Designing an antibody Fv against a NifU family protein

The binder covers two helices and an adjoining loop on a NifU family protein from Actinomycetota. This surface has a hydrophobic core of leucine, isoleucine, phenylalanine and methionine, bordered by polar and acidic side chains.

Target sequence: MSGRRQPDIESVVSALHPFSSGLEADGYTLQVGLADGEGLCVEIVAGPEACEDCLIPKEMFTQMIVSTLDSKGLAFERVTLVYPNDRN

Starting Fv: VH: EVKLVESGGGLVKPGGSLKLSCAASGFNIDDYFMSWIRQTPEKRLEWVATILPDGVQKYYPDSVKGRFTISKDNARNTLYLQMSSLRSGDTALYYCTRGPVLRPGLDVWGQGTTVTVSS VL: DVLMTQTPLSLPVSLGDQASISCRSSQSLVDSDGNGYLEWYLQKPGQSPKLLIYKASKRASGVPDRFSGSGSGTDFTLKISRVEAEDLGVYYCFQGRHLKFTFGSGTKLEIK

Backbone model:
Amino acid sequence: MSGRRQPDIESVVSALHPFSSGLEADGYTLQVGLADGEGLCVEIVAGPEACEDCLIPKEMFTQMIVSTLDSKGLAFERVTLVYPNDRN
Amino acid sequence: EVKLVESGGGLVKPGGSLKLSCAASGFNIDDYFMSWIRQTPEKRLEWVATILPDGVQKYYPDSVKGRFTISKDNARNTLYLQMSSLRSGDTALYYCTRGPVLRPGLDVWGQGTTVTVSS
Amino acid sequence: DVLMTQTPLSLPVSLGDQASISCRSSQSLVDSDGNGYLEWYLQKPGQSPKLLIYKASKRASGVPDRFSGSGSGTDFTLKISRVEAEDLGVYYCFQGRHLKFTFGSGTKLEIK
């Protein structure tokens, strides 16, 4: 089991910049991380001044993220979007 | 001051084309979902198009898909709607709107520009 | 597509009355996060629509507390506890849960 291409995190961050820029205006940050099995985790982190009720439907935003990544050749087998209050 | 101003409406014959513009000021359209909403003579509101902040992903209802194209020019901070193959059912007041990326709600609307499709 | 049905289409009132407007969707507007993505807009005569309520029950900035939204799933209600002259106009519900966004047909609030 030698040599896997590493997913290019820098390219993912760049591709999602339009979303992360808008998030910062509302007090959120967007963080990306790799998960096992060629998965991507996108986490939305609430800052101290983030609007508690200011999130769009998670499934809609997930679809938008996947489509953006696909359009730039950065497709993942699985993309998981995590909102600040997902423990419920 | 956050503001949207539409222009480019007018009278056009069926089958014709028209391009609407929406000049944005007080904010950067790159940071928002930008949409066109139209209001028919019967006062019904209809969603027409949305362009995502990436400037690439675009969404349309079936009633206009293939005939209308939303686009934007970030350098001019301007949103566009290119309309072609116009029909009488496209007669409406066309609004430009802004939606925050993570906040529900179309929070800024222009005054609208009228498109009339008539023989 | 999600069909949005408003009732009534016209609601005549006297100033000071309570008013109630219903909106029903053909599909659930609740997302996996438990929130119902239903919005209410008011269009006053000669003006553009303005956001009143988002996420079924949250008042937008500057909206008086006499406006309240409720409901979940497919059945939603906007109430005005004491109608004032500035509240007259057409009310629209809107679903933002599914990407092909749709509006209700509108309810005209007018003086008897």

All structures and binding effects described here are computed, and none has been measured. Binder residues are marked HC for the heavy chain or LC for the light chain, and unmarked residues belong to the target. Numbering runs sequentially along each chain. Each trial modifies the reference, meaning the best design so far, and is compared with it.

Judge the variant with HC Y59S and LC D33L: does predicted binding drop? Yes, it drops. In the starting design, HC Y59 only grazes target M64 and LC D33 has no steady partner, yet the variant cannot be placed on the target with confidence. Such sparse contacts do not explain the loss.

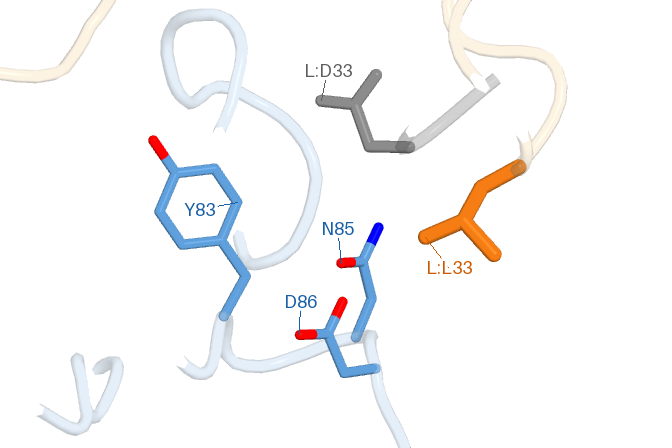
LC D33L is shown with the old side chain in gray, the new one in orange, and target Y83, N85 and D86 in blue. Here and below, any dashes link polar atoms that lie close in one sampled model; only those that persist from model to model count as bonds in the text.

Does LC Y37I leave binding intact? No, it is predicted to impair binding. This CDR-L1 tyrosine hydrogen-bonds to the backbone of target L55 and lies against I56 and P57. Isoleucine has neither the hydroxyl nor the reach of the ring, which may be why no reliable complex emerges.

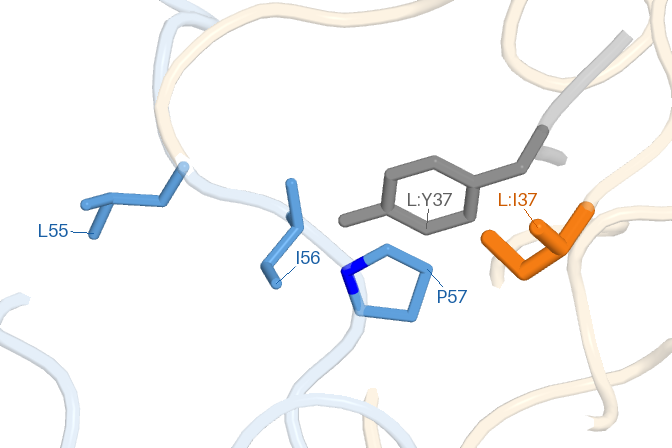
LC Y37I is shown with target L55, I56 and P57.

Is HC L52T/P100K with LC G96N/F101I tolerated without loss of affinity? No, predicted affinity is lost. In the reference, HC L52 rests on target F19 and M64, and LC F101 on M60, while the other two positions make only glancing contact. Poorer cover of these hydrophobic residues could be the cost, but the new geometry is uncertain and no single replacement can be blamed.

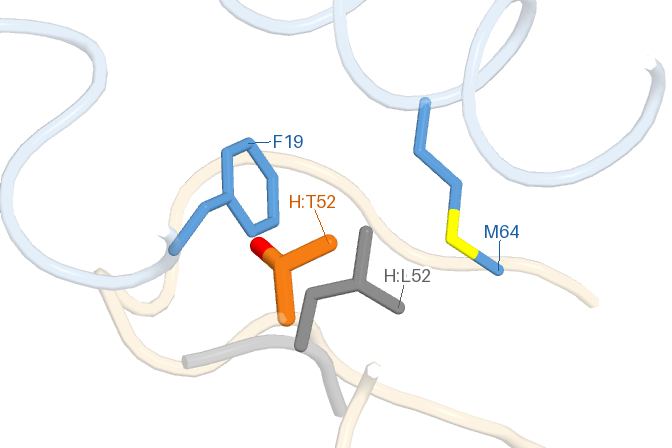
HC L52T is shown with target F19 and M64.

What would you expect from HC D31I/L52Y/P53L with LC L99Y? Expect weaker binding, most likely. Isoleucine cannot reproduce the side-chain hydrogen bond from HC D31 to target S21. The other replacements add bulk where the binder already meets P18, F19, M60 and M64, so crowding is possible, though the modelled complex is too uncertain to show it.

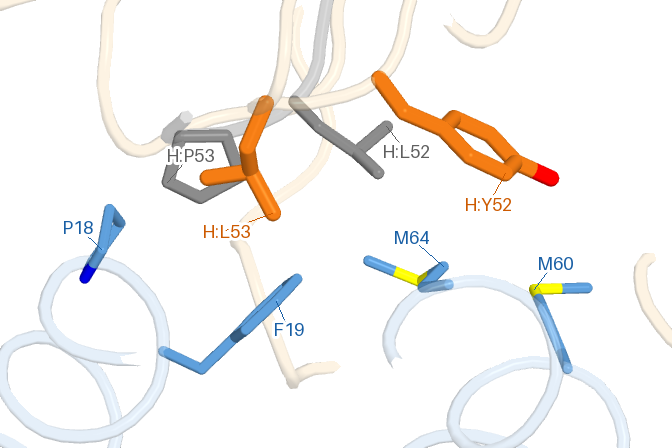
HC L52Y/P53L is shown with target P18, F19, M60 and M64.

Is predicted binding lower or higher after HC Y59G? Lower. The tyrosine merely brushes target M64, but without it the binder finds no convincing placement. The ring may help support CDR-H2, a role that its target contacts would not reveal.

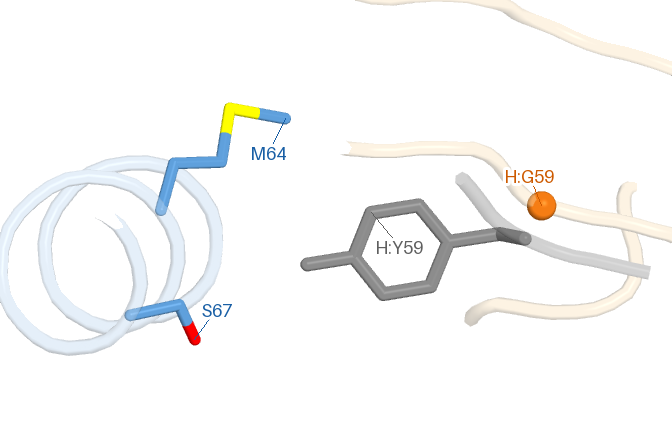
HC Y59G is shown with target M64 and S67.

Judge the variant with HC P53S and LC Y37I: does modelled binding drop? Yes, it drops. The pair removes a proline lying against target P18 and F19 and the tyrosine that holds the L55 to P57 stretch, leaving the binding mode unresolved. LC Y37I is unfavorable alone, so the serine's share is unclear.

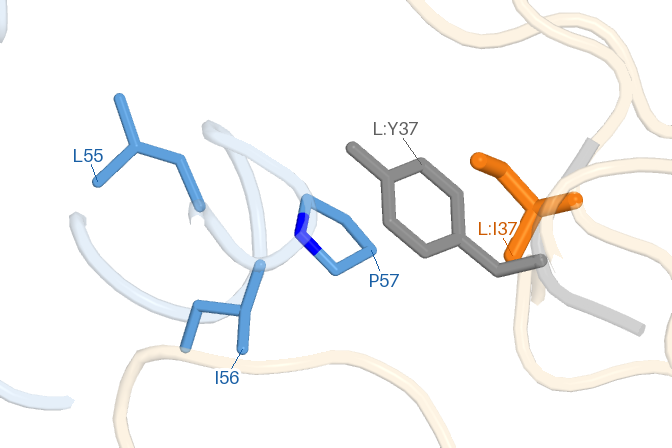
LC Y37I appears beside target L55, I56 and P57.

Does HC D54L/Y59E with LC D33E/K58R leave binding intact? No, it severely impairs predicted binding. In the reference, HC D54 hydrogen-bonds to target T68, and LC K58 forms a salt bridge with target D53. Arginine keeps the positive charge, but leucine cannot make the hydrogen bond, and the HC Y59 ring is lost again. Both losses may contribute, although there is no dependable structure to check.

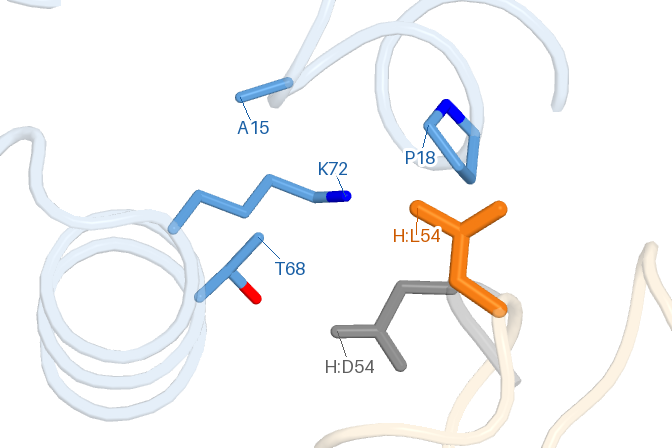
HC D54L is shown with target A15, P18, T68 and K72.

Is HC D31R/L52V/R103K with LC Y37S tolerated without loss of affinity? No, computed affinity falls. The original residues engage target S21, F19, M64 and the loop from C54 to P57, and the new ones cannot be positioned reliably. Losing the LC Y37 ring is a plausible cause, but the four effects cannot be separated.

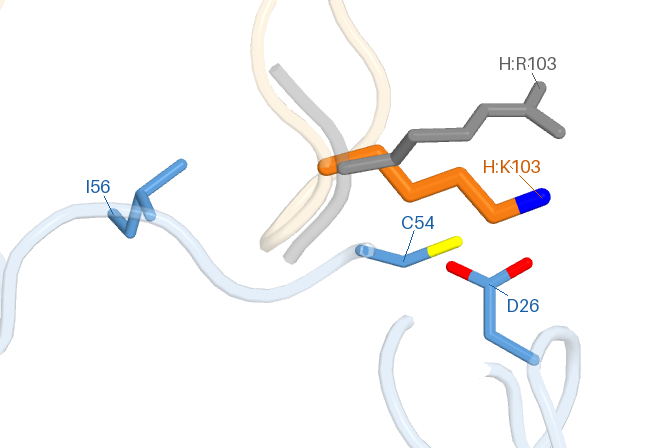
HC R103K is shown with target D26, C54 and I56.

What would you expect if HC R103V were applied alone? Expect roughly unchanged binding. The arginine lies against target C54 and shares a backbone hydrogen bond with it, whereas valine only skims C54 and D26. HC L102 also loses its backbone bonds to L55 and I56. New contacts may compensate, including HC V101 against I56 and a hydrogen bond from LC Y54 to D53. The starting design remains the reference.

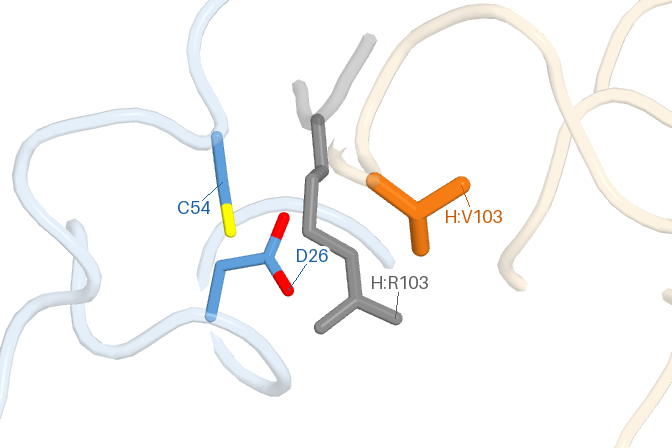
HC R103V is shown with target D26 and C54.

Is predicted binding lower or higher after LC D31N/F101L? Lower. LC D31 hydrogen-bonds to the backbone of target K58 but sits near the like charge of E59, while LC F101 covers M60. Asparagine should ease the repulsion, yet the variant has no well-defined fit. Either replacement could be responsible.

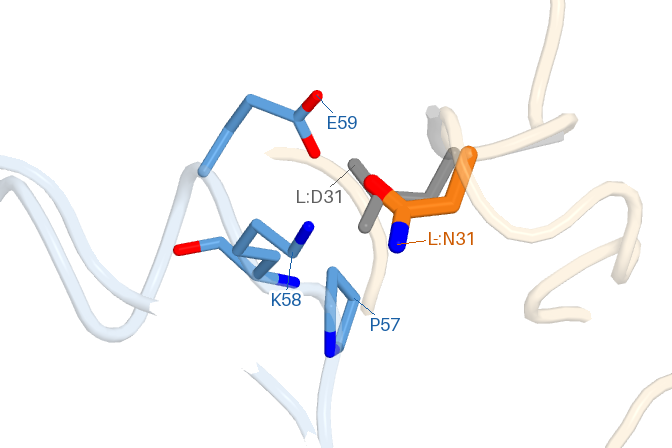
LC D31N is shown with target P57, K58 and E59.

Judge the HC L102S variant: does predicted binding drop? No, it climbs sharply. This CDR-H3 leucine sits among target L23, L55, I56 and F61, with backbone bonds to L55 and I56. Serine instead hydrogen-bonds to D26 and rests against Y28. Its neighbor HC V101 leaves G22 and takes over the L23 contact and the backbone bond to I56.

The loop appears to shift so that one residue serves the hydrophobic core and the next serves the polar rim. That seems to outweigh the lost contacts of HC F33 with I56 and HC L52 with F19. This variant becomes the reference.

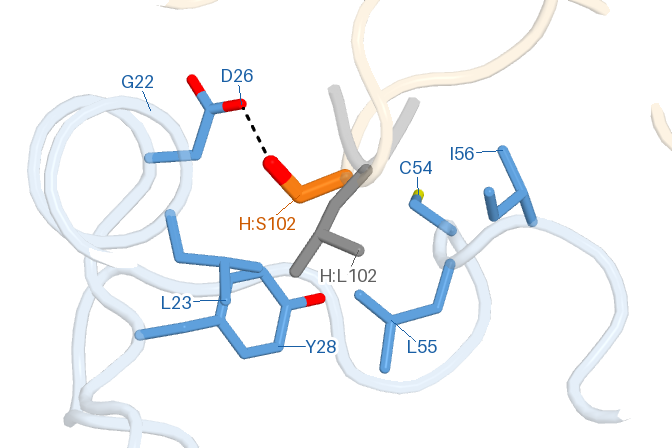
HC L102S is shown with target G22, L23, D26, Y28, C54, L55 and I56.

Does LC K55R/L99N leave binding intact? No, it impairs modelled binding. Arginine keeps the lysine's hydrogen bond to the backbone of target D53 and adds one to L55. However, LC L99 lies against M60 and Q63, whereas asparagine scarcely reaches Q63, and LC R97 loses its packing against P57 and E59. The lost packing probably outweighs the extra bond.

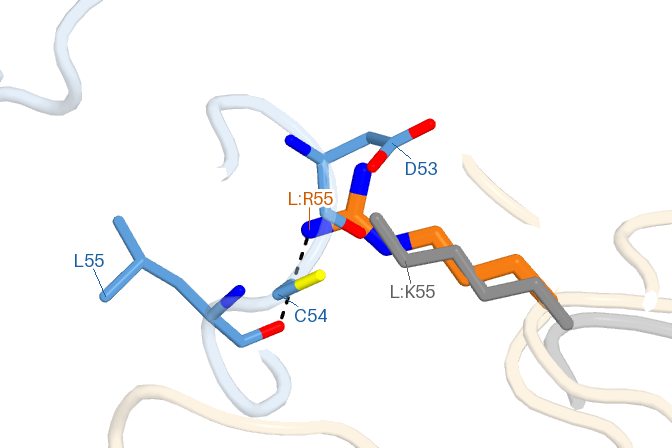
LC K55R is shown with target D53, C54 and L55.

Is HC V101I with LC Y37R tolerated without loss of affinity? Yes, with predicted affinity about the same. Isoleucine keeps the contacts with target I56 and F61 and trades L23 for F19. Arginine covers I56 and P57 as the tyrosine does and bonds to the L55 backbone, suggesting that a long hydrogen-bond donor can serve here. LC D31 loses its bonds to the backbone of K58 and E59, perhaps cancelling any gain. The pair is not kept.

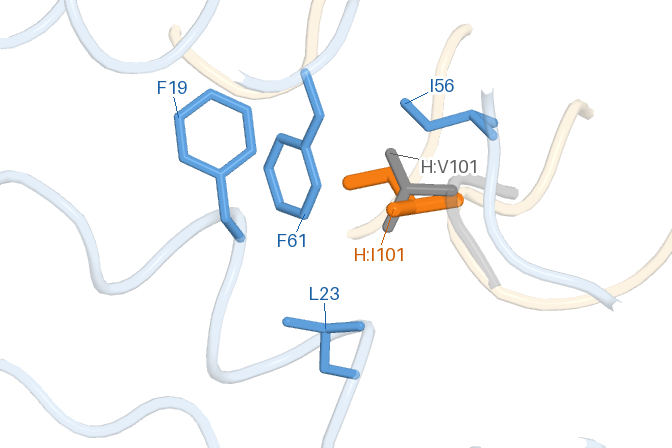
HC V101I is shown with target F19, L23, I56 and F61.

What would you expect from HC V101I with LC G96R? Expect stronger binding, probably. Isoleucine again reaches target F19 while holding the backbone bond to I56. Arginine only grazes I56, P57 and M60, little more than the glycine does. Elsewhere, HC F33 regains I56 and LC F101 loses M60. Better filling of the core may explain the gain, but neither replacement is tested alone. Both enter the reference.

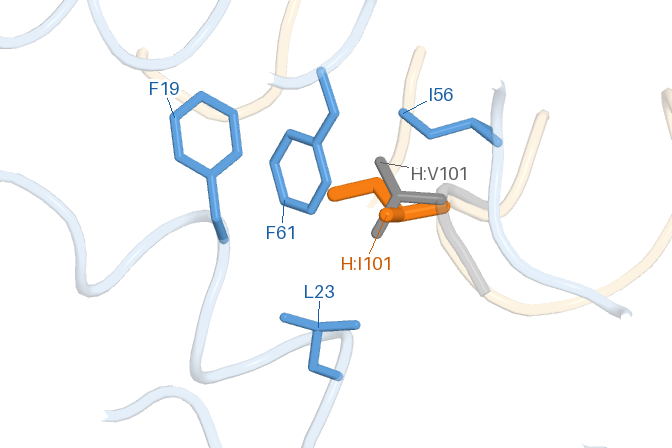
HC V101I appears among target F19, L23, I56 and F61.

Is predicted binding lower or higher after HC D31Y/L52V/V56I with LC H98F? Higher. HC Y31 gives up the aspartate's hydrogen bond to target S21 but spreads along the helix over H17, P18, S21 and G22. HC V52 touches F19 as well as M64, HC I56 makes a new contact with S71, and LC F98 just reaches M60. Broader coverage of the helices is a likely reason, though the credit belongs to the set. All four are carried forward.

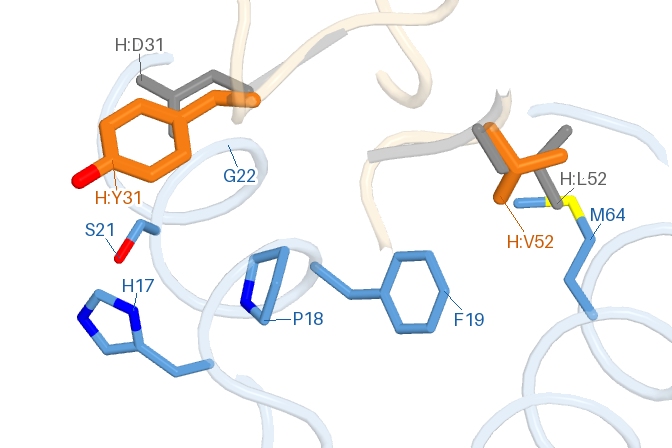
HC D31Y/L52V is shown with target H17, P18, F19, S21, G22 and M64.

Judge the HC I101L variant: does computed binding drop? No, it holds steady. In this reference, isoleucine contacts target F19, L23, I56 and F61. Leucine packs against only the first two but preserves the backbone bond to I56, which suggests some freedom in the shape of this hydrophobic side chain. The reference keeps isoleucine.

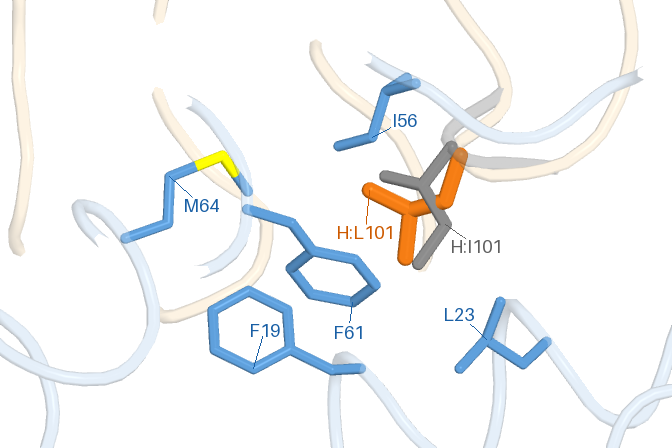
HC I101L is shown with target F19, L23, I56, F61 and M64.

The best design overall carries HC D31Y/L52V/V56I/V101I/L102S and LC G96R/H98F. It is predicted to bind far better than the starting Fv, with a confidently modelled interface.

Final Fv: VH: EVKLVESGGGLVKPGGSLKLSCAASGFNIDYYFMSWIRQTPEKRLEWVATIVPDGIQKYYPDSVKGRFTISKDNARNTLYLQMSSLRSGDTALYYCTRGPISRPGLDVWGQGTTVTVSS VL: DVLMTQTPLSLPVSLGDQASISCRSSQSLVDSDGNGYLEWYLQKPGQSPKLLIYKASKRASGVPDRFSGSGSGTDFTLKISRVEAEDLGVYYCFQRRFLKFTFGSGTKLEIK

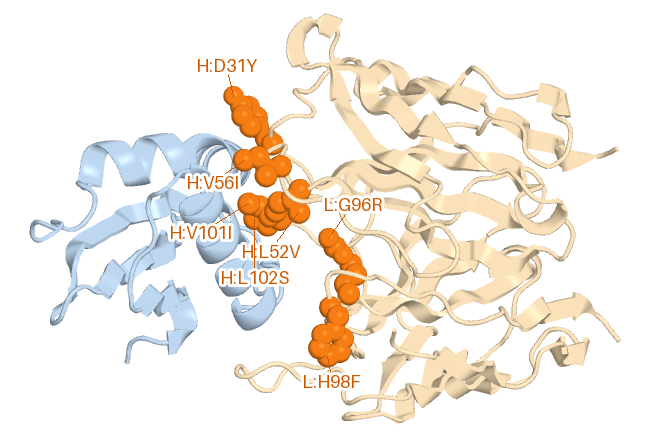
The whole final complex shows the target in pale blue, the binder in pale orange, and side chains that differ from the start as orange spheres.

What does this target want from a binder? Above all, the predictions favor a CDR-H3 with an aliphatic residue at HC 101, facing target F19, L23, I56 and F61, followed by a small polar residue at HC 102 that bonds to D26. Around this center they favor an aromatic ring at HC 31 and aliphatic side chains at HC 52 and HC 56, although that evidence comes from combined replacements. HC F33, LC Y37 and LC L99 cover the remaining nonpolar surface. At the rim, HC D54 and HC Q57 hydrogen-bond to T68, while HC R103, LC K58 and LC R97 pair with acidic D26, D53 and E59, respectively.

The predictions argue against leucine at HC 102, short side chains at LC 37, and removing the HC Y59 ring despite its slight contact. More tentatively, they disfavor making LC 99 polar or HC 54 hydrophobic. Overall, they favor nonpolar side chains over the core and hydrogen-bonding partners for the polar rim and the exposed loop backbone.